The target is a heavy metal-responsive transcriptional regulator from Alphaproteobacteria, or possibly one domain of it. Its binding site is mostly helical, with aromatic and other nonpolar side chains bordered by charged residues and loops.

Target sequence: MVPVMLISQIAKQTGVTKDAIRHYVNLGLLRPTPRRAGSRVYKDFSEQDSERLKWIIMGKSLGFTLSEIEHYLTMFMDNNLSREDAAEMFRAKLSEVEDRINQLQTIKARLTEKLETTYSE

Starting helical minibinder, 84 residues: MSEREEFLDRAEERLDRLQEKADEIGEDADDVRRRIQRLRRETAEERRNVDSVSDLEFEEFQFYIEAAGFAVSTKLRELREAQQ

A model of the two together, with the target as the first chain:
Amino acid sequence: MVPVMLISQIAKQTGVTKDAIRHYVNLGLLRPTPRRAGSRVYKDFSEQDSERLKWIIMGKSLGFTLSEIEHYLTMFMDNNLSREDAAEMFRAKLSEVEDRINQLQTIKARLTEKLETTYSE
Amino acid sequence: MSEREEFLDRAEERLDRLQEKADEIGEDADDVRRRIQRLRRETAEERRNVDSVSDLEFEEFQFYIEAAGFAVSTKLRELREAQQ
């Protein structure tokens, strides 16, 4: 028998809020199985849903926005993304992060100079 | 190292299950079956290089193969539903 989880169980397991999980379901990033029990409909999350959620968390920790993660998955769904294309998206994200680091370093240098000028007077 | 091989084992097991579902669907899943075969070859290549790739390169593969599996699984579900 394949184990399944209610939304509260997968939220606790992953540390992700229920609201975020509902949002990911609405976007099609998670696809739990509906199960009717009388007049109630529950959403059953599988171990594969848990792994997919961990995958989303990994993408966000690497600096991908949720919109970018959604786009990435959509391209796979349309069979439009080769492994080489996926690697290029990863490299583009790295380049974007490097550019932002350079911008922040410039801002730091400007603030440092302003403080030195202020205190030297 | 053993964690990377455990991941690759799980990825191959998932591809096996997806292959079985594609086979149950038959000729309507021929394109998806070819995609699964490509993913198997890419996974085998990653395993051959498992000790030589950087952590970042392996994480890129993890990100790729999980998304590809998700897309294949969804497509197979759509094909099954279209047959009913």

All structures and outcomes here are computational predictions, untested by experiment. Each round makes substitutions in the baseline, the best binder so far.

## Round 1

Binder R38, in helix 2, grazes target N79, while F61, in helix 3, rests against target R83. What does R38M/F61Y do?

Result: Expected binding is about the same, so the baseline stays. M38 has no steady contact, and Y61 still meets target R83, suggesting that either ring serves.

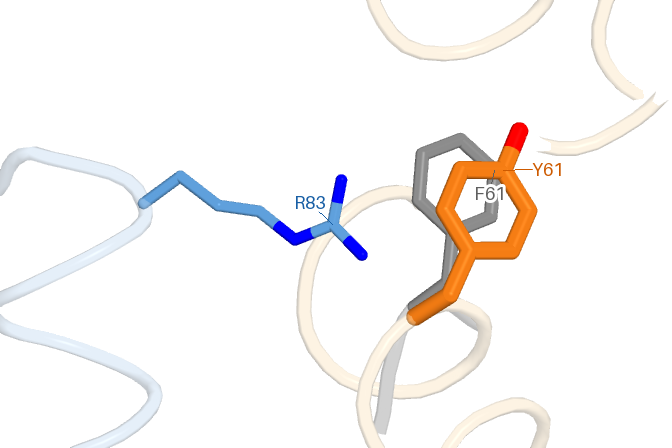
F61Y beside target R83, with the old side chain gray, the new one orange and target residues blue. The close-ups each come from a single predicted structure, whose polar contacts are dashed; the description keeps to bonds found in a majority of the models.

## Round 2

Binder E46, in helix 2, forms a salt bridge with target R83, and L56, in helix 3, contacts target F90. How does E46S/L56M fare?

Result: The prediction hardly moves, and the baseline stands. M56 keeps the nonpolar contact. S46 loses the salt bridge, which therefore seems dispensable here.

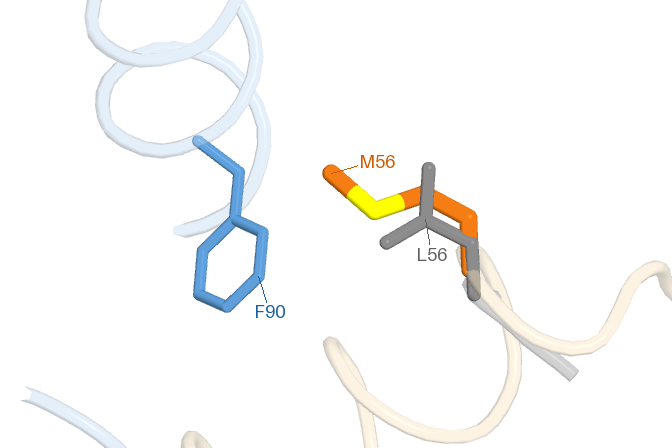
L56M beside target F90.

## Round 3

Binder Q19, in helix 1, has no steady target contact. Does Q19E matter?

Result: No real change in binding is expected, and the baseline remains. E19 also lacks contacts, so its charge probably sits too far away to count.

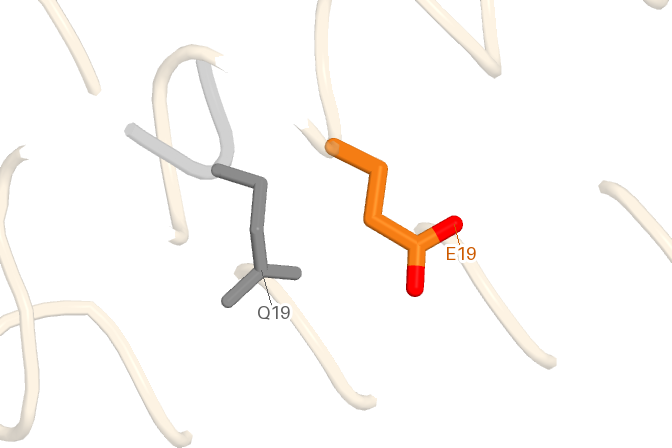
Q19E, with no target residue close enough to show.

## Round 4

In helix 3, binder F63 lies against target W55, M58, G59, Y72 and F90, with a backbone hydrogen bond to W55. What follows from F63L?

Result: This is expected to be a weaker binder and is dropped. It cannot be placed reliably on the target. Leucine probably fills this nonpolar pocket less well than a broad, flat ring.

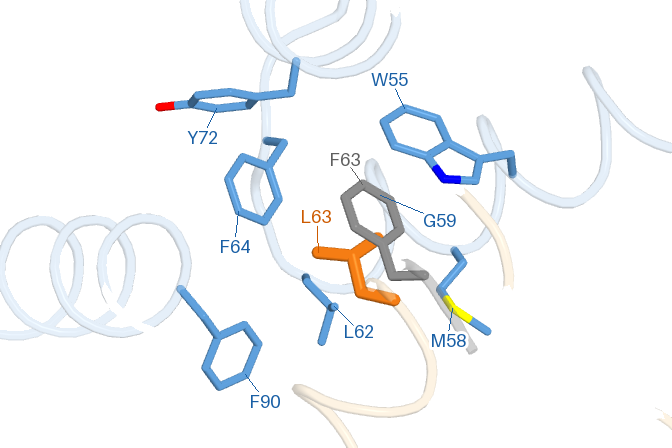
F63L among target W55, M58, G59, L62, F64, Y72 and F90.

## Round 5

Binder L56 touches target F90, and A68, also in helix 3, touches target F76. What about L56V/A68I?

Result: A weaker binder is expected, so the baseline holds. V56 only skims target F90. I68 still meets target F76, but binder Y64 loses that contact and binder F63 loses its hydrogen bond. Crowding at 68, shorter reach at 56, or both could be responsible.

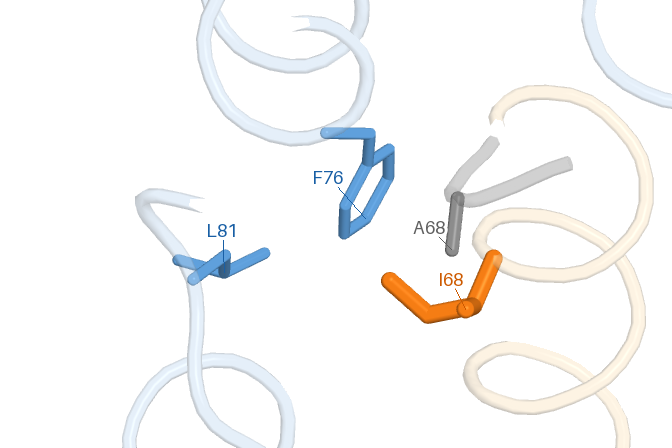
A68I near target F76 and L81.

## Round 6

Binder E60, in helix 3, leans on target F90. How does E60R compare?

Result: The variant is expected to be a weaker binder and is set aside. Its position on the target is uncertain, but repulsion between the new arginine and nearby target R83 is a plausible cause.

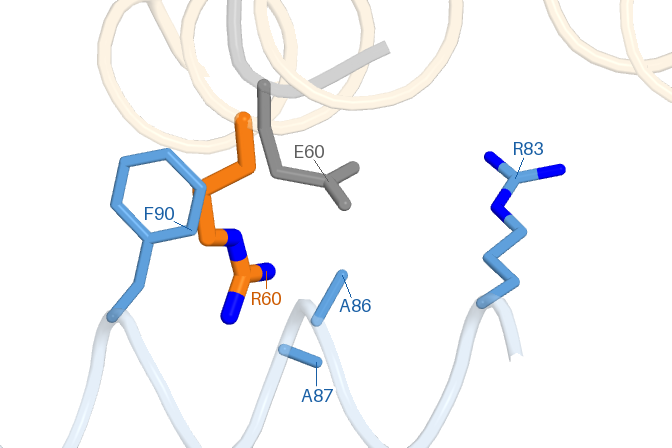
E60R near target R83, A86, A87 and F90.

## Round 7

In helix 3, binder L56 meets target F90 and E78 brushes target M77. What does L56I/E78M bring?

Result: Predicted binding stays level, leaving the baseline in place. I56 preserves the contact, as methionine did, suggesting some freedom among larger nonpolar residues. M78 finds no steady partner.

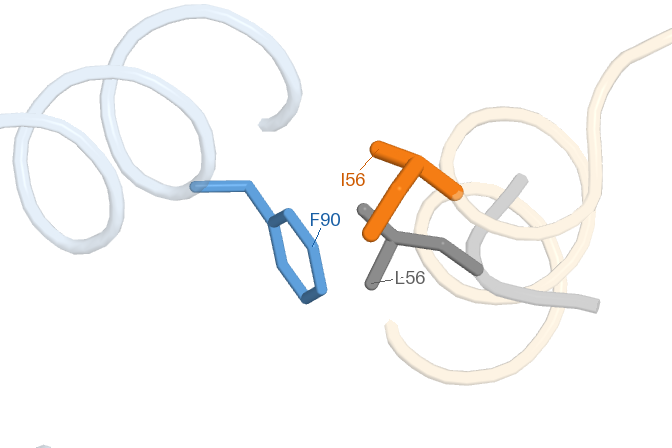
L56I beside target F90.

## Round 8

Binder E42, in helix 2, lies against target R83, while E59, in helix 3, lightly touches target M58 and L62. What happens with E42D/E59P?

Result: The design is expected to bind about as well, and the baseline stays. D42 only grazes target R83 and P59 grazes target F90, while binder F63 and A67 lose target Y72. Proline often disrupts helices, but may be tolerated this early in one.

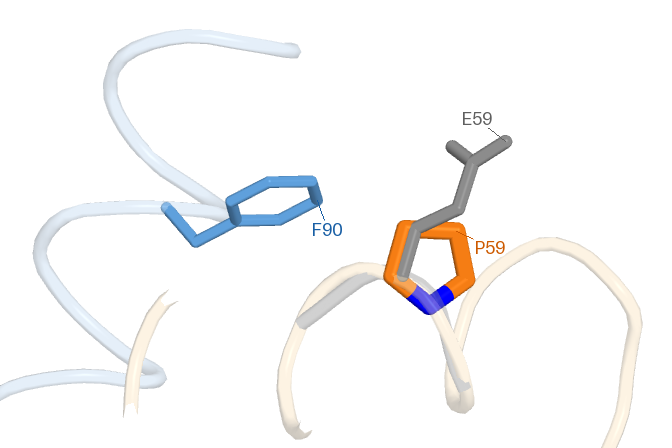
E59P near target F90, with the old binder overlaid on the new pose.

## Round 9

In helix 3, binder E66 contacts target W55, and A67 contacts target W55, Y72 and F76. What is the effect of E66K/A67I?

Result: Expected strength is little changed, so neither is kept. Both new residues reach target M58, and I67 retains target W55 and F76. Binder F63 loses target W55 and G59 but gains F64, while binder E60 pairs with target R91. Gains and losses may cancel.

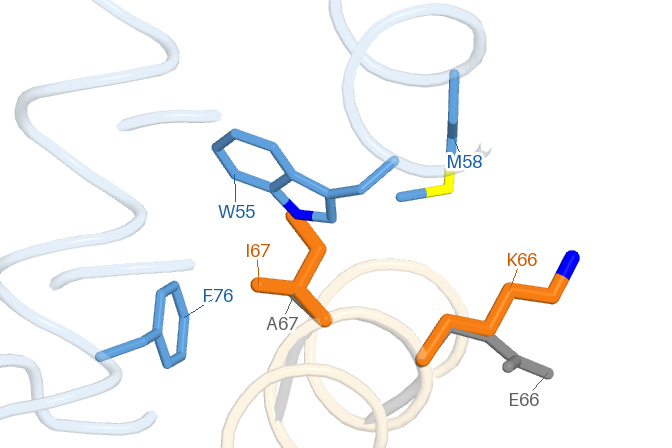
E66K/A67I near target W55, M58 and F76, with the old binder overlaid on the new pose.

## Round 10

Binder R35, in helix 2, touches and hydrogen-bonds to target N79 and F76, the latter through its backbone. Binder Y64, in helix 3, contacts target F76, R83 and A86. How does R35N/Y64R fare?

Result: A much weaker binder is expected, and the pair is discarded. No dependable bound arrangement emerges. Asparagine may be too short for those bonds, and R64 trades a ring for positive charge near target R83. Their effects cannot be separated.

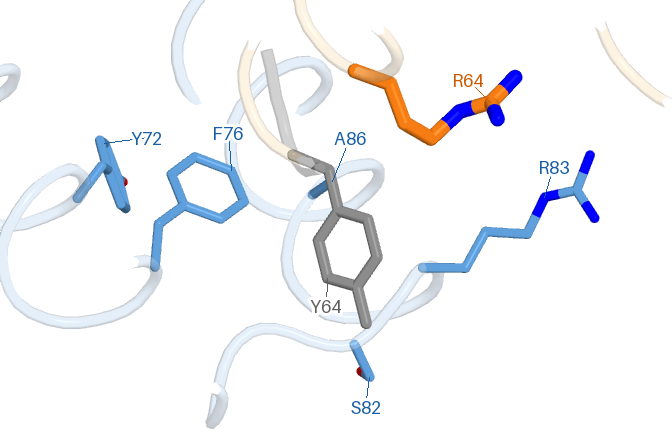
Y64R among target Y72, F76, S82, R83 and A86.

## Round 11

Binder E42 rests on target R83, and E46 forms a salt bridge with it. What does shortening both, E42D/E46D, do?

Result: Binding is predicted to be similar, and the baseline stands. Both aspartates form salt bridges with target R83, so the acids' length seems unimportant. Binder R77 gains target Q48, while A67 loses target Y72.

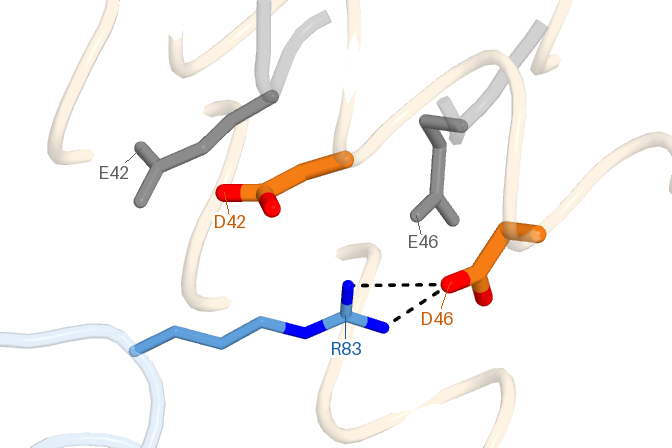
E42D/E46D beside target R83.

## Round 12

In helix 3, binder Q62 skims target M58 and E66 lies against target W55. What comes of Q62E/E66Q?

Result: This is expected to be a much stronger binder and becomes the baseline. Both positions keep their contacts. Target R83 gains a salt bridge with binder E60 and loses contact with F61. Neutral glutamine may suit the tryptophan's face better than an acid, but the contacts do not explain so large a gain, and neither substitution is tested alone.

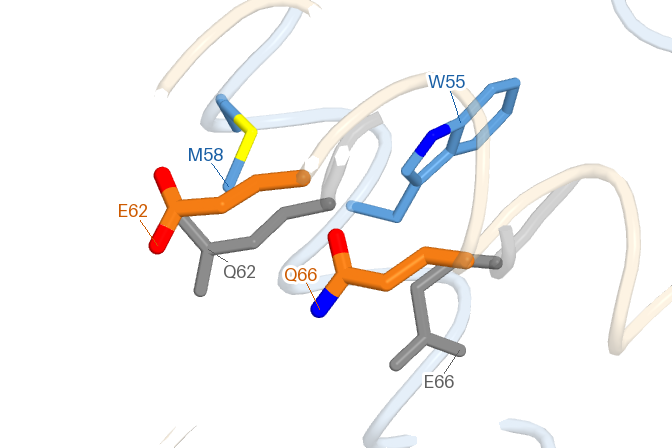
Q62E/E66Q near target W55 and M58.

## Round 13

Binder E42 contacts target R83, and R77, in helix 3, sits near the similarly charged target R31. What does E42D/R77D do?

Result: The expectation is a stronger binder, and both substitutions carry forward. D42 just brushes target R83, and D77 has no steady contact. Binder R35 and R38 gain hydrogen bonds to target N80, while S73 loses one to target Q48. Relief of repulsion at 77 is plausible, since earlier pairs containing E42D made little difference, though R77D is not isolated.

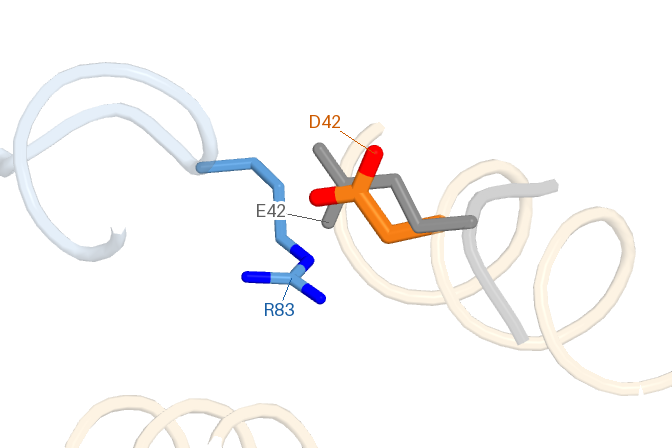
E42D beside target R83.

## Round 14

In helix 3, binder A67 touches target W55, Y72 and F76, and A71 touches target F76 and M77. How does A67M/A71G compare?

Result: It is expected to be a far weaker binder, so the baseline holds. M67 loses target W55, G71 makes only glancing contacts, and binder E60 loses its salt bridge. Methionine may fit poorly, while glycine may loosen both packing and helix. Either could dominate.

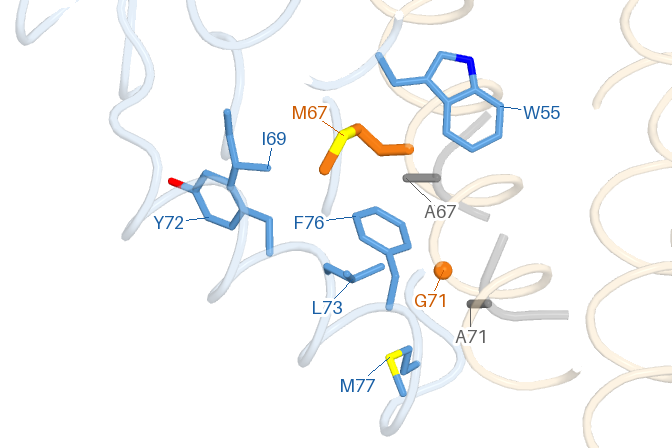
A67M/A71G among target W55, I69, Y72, L73, F76 and M77.

## Round 15

Binder E60 pairs with target R83 and touches A87 and F90. Binder F70, in helix 3, contacts target E51, R52 and W55. What follows from E60T/F70L?

Result: The pair is expected to make a weaker binder and is not kept. T60 retains its packing but cannot form the salt bridge, and L70 exchanges target W55 for L73. Losing the charge, the ring or both could account for this.

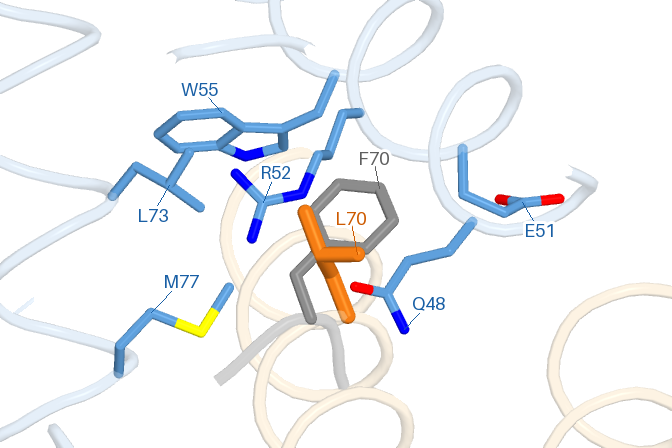
F70L among target Q48, E51, R52, W55, L73 and M77.

## Round 16

Binder R38 now hydrogen-bonds to target N80 and the backbone of N80 and L81, while binder L56 has no steady contact. What does R38E/L56N change?

Result: A weaker binder is expected, and the baseline stays. E38 only grazes target S82, N56 has no steady partner, and binder R35 rearranges its bonds. Glutamate cannot donate hydrogen bonds to the loop as arginine does, which may matter more than in round 1, when R38 was scarcely engaged. L56N may also contribute.

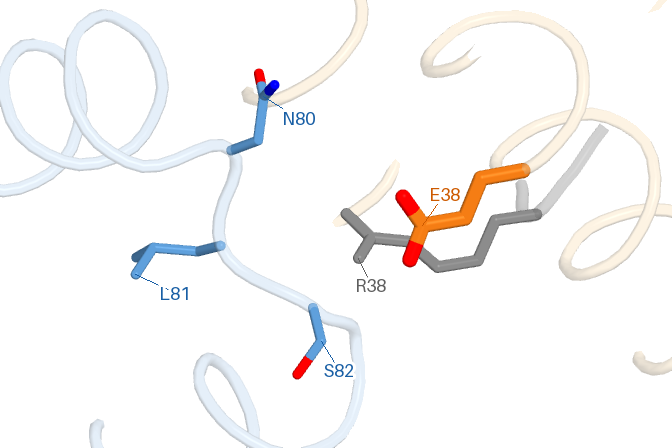
R38E near target N80, L81 and S82.

## Round 17

Binder A67 sits against target W55, Y72 and F76. What happens with A67G alone?

Result: The design is expected to be a weaker binder and is dropped. G67 hardly reaches target W55 and F76, and binder E60 loses its salt bridge. Alanine's methyl group probably fills space between the rings and steadies the helix.

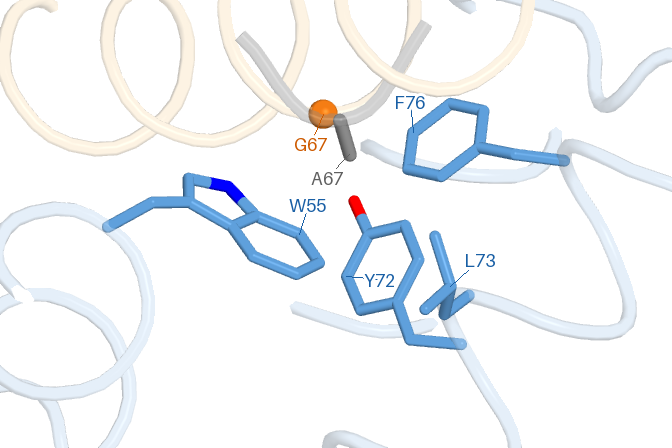
A67G among target W55, Y72, L73 and F76.

## Round 18

Binder K75, in helix 3, has no steady target contact. Does K75L matter?

Result: A stronger binder is expected, and it becomes the baseline. L75 settles against target M77, plausibly extending the nonpolar interface. Helix 1 also engages, with binder R14 hydrogen-bonding to target Q48 and R17 pairing with target E47, although E60 loses its salt bridge.

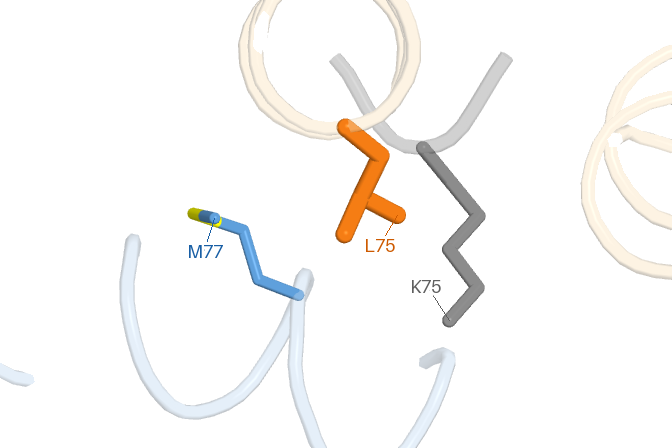
K75L beside target M77.

## The final design

The best design carries E42D/Q62E/E66Q/K75L/R77D. Its interface is modelled with confidence, and it is expected to be a much stronger binder than the start.

Final sequence: MSEREEFLDRAEERLDRLQEKADEIGEDADDVRRRIQRLRRDTAEERRNVDSVSDLEFEEFEFYIQAAGFAVSTLLDELREAQQ

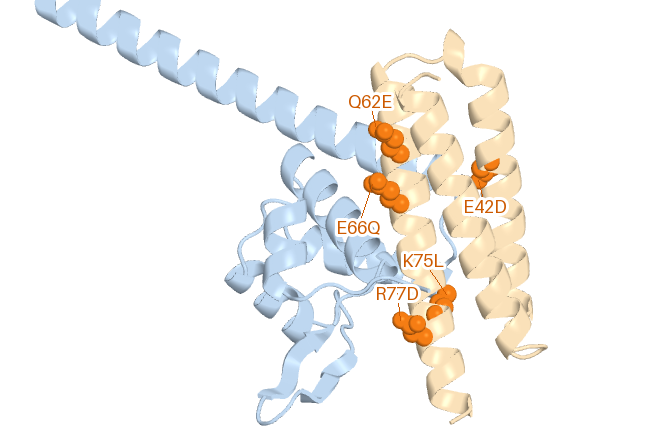
The final complex, with the target pale blue, the binder pale orange and substituted side chains as orange spheres.

## What the target wants

The predictions favor a nonpolar face on binder helix 3 covering target W55, M58, F76, M77 and F90. They support phenylalanine at binder 63, alanine over glycine at 67 and leucine at 75. Paired substitutions suggest, less firmly, keeping the rings at 64 and 70 and the alanines at 68 and 71.

Around that face, they favor binder arginines at 35 and 38 for hydrogen bonds to the backbone around target N80, and glutamate at 60 near target R83. E62 with Q66 is favored as a pair, as is D42 with D77, which forms a salt bridge with target R52 in the final model. They argue against shrinking the central side chains or placing positive charge close to target R83 or R31.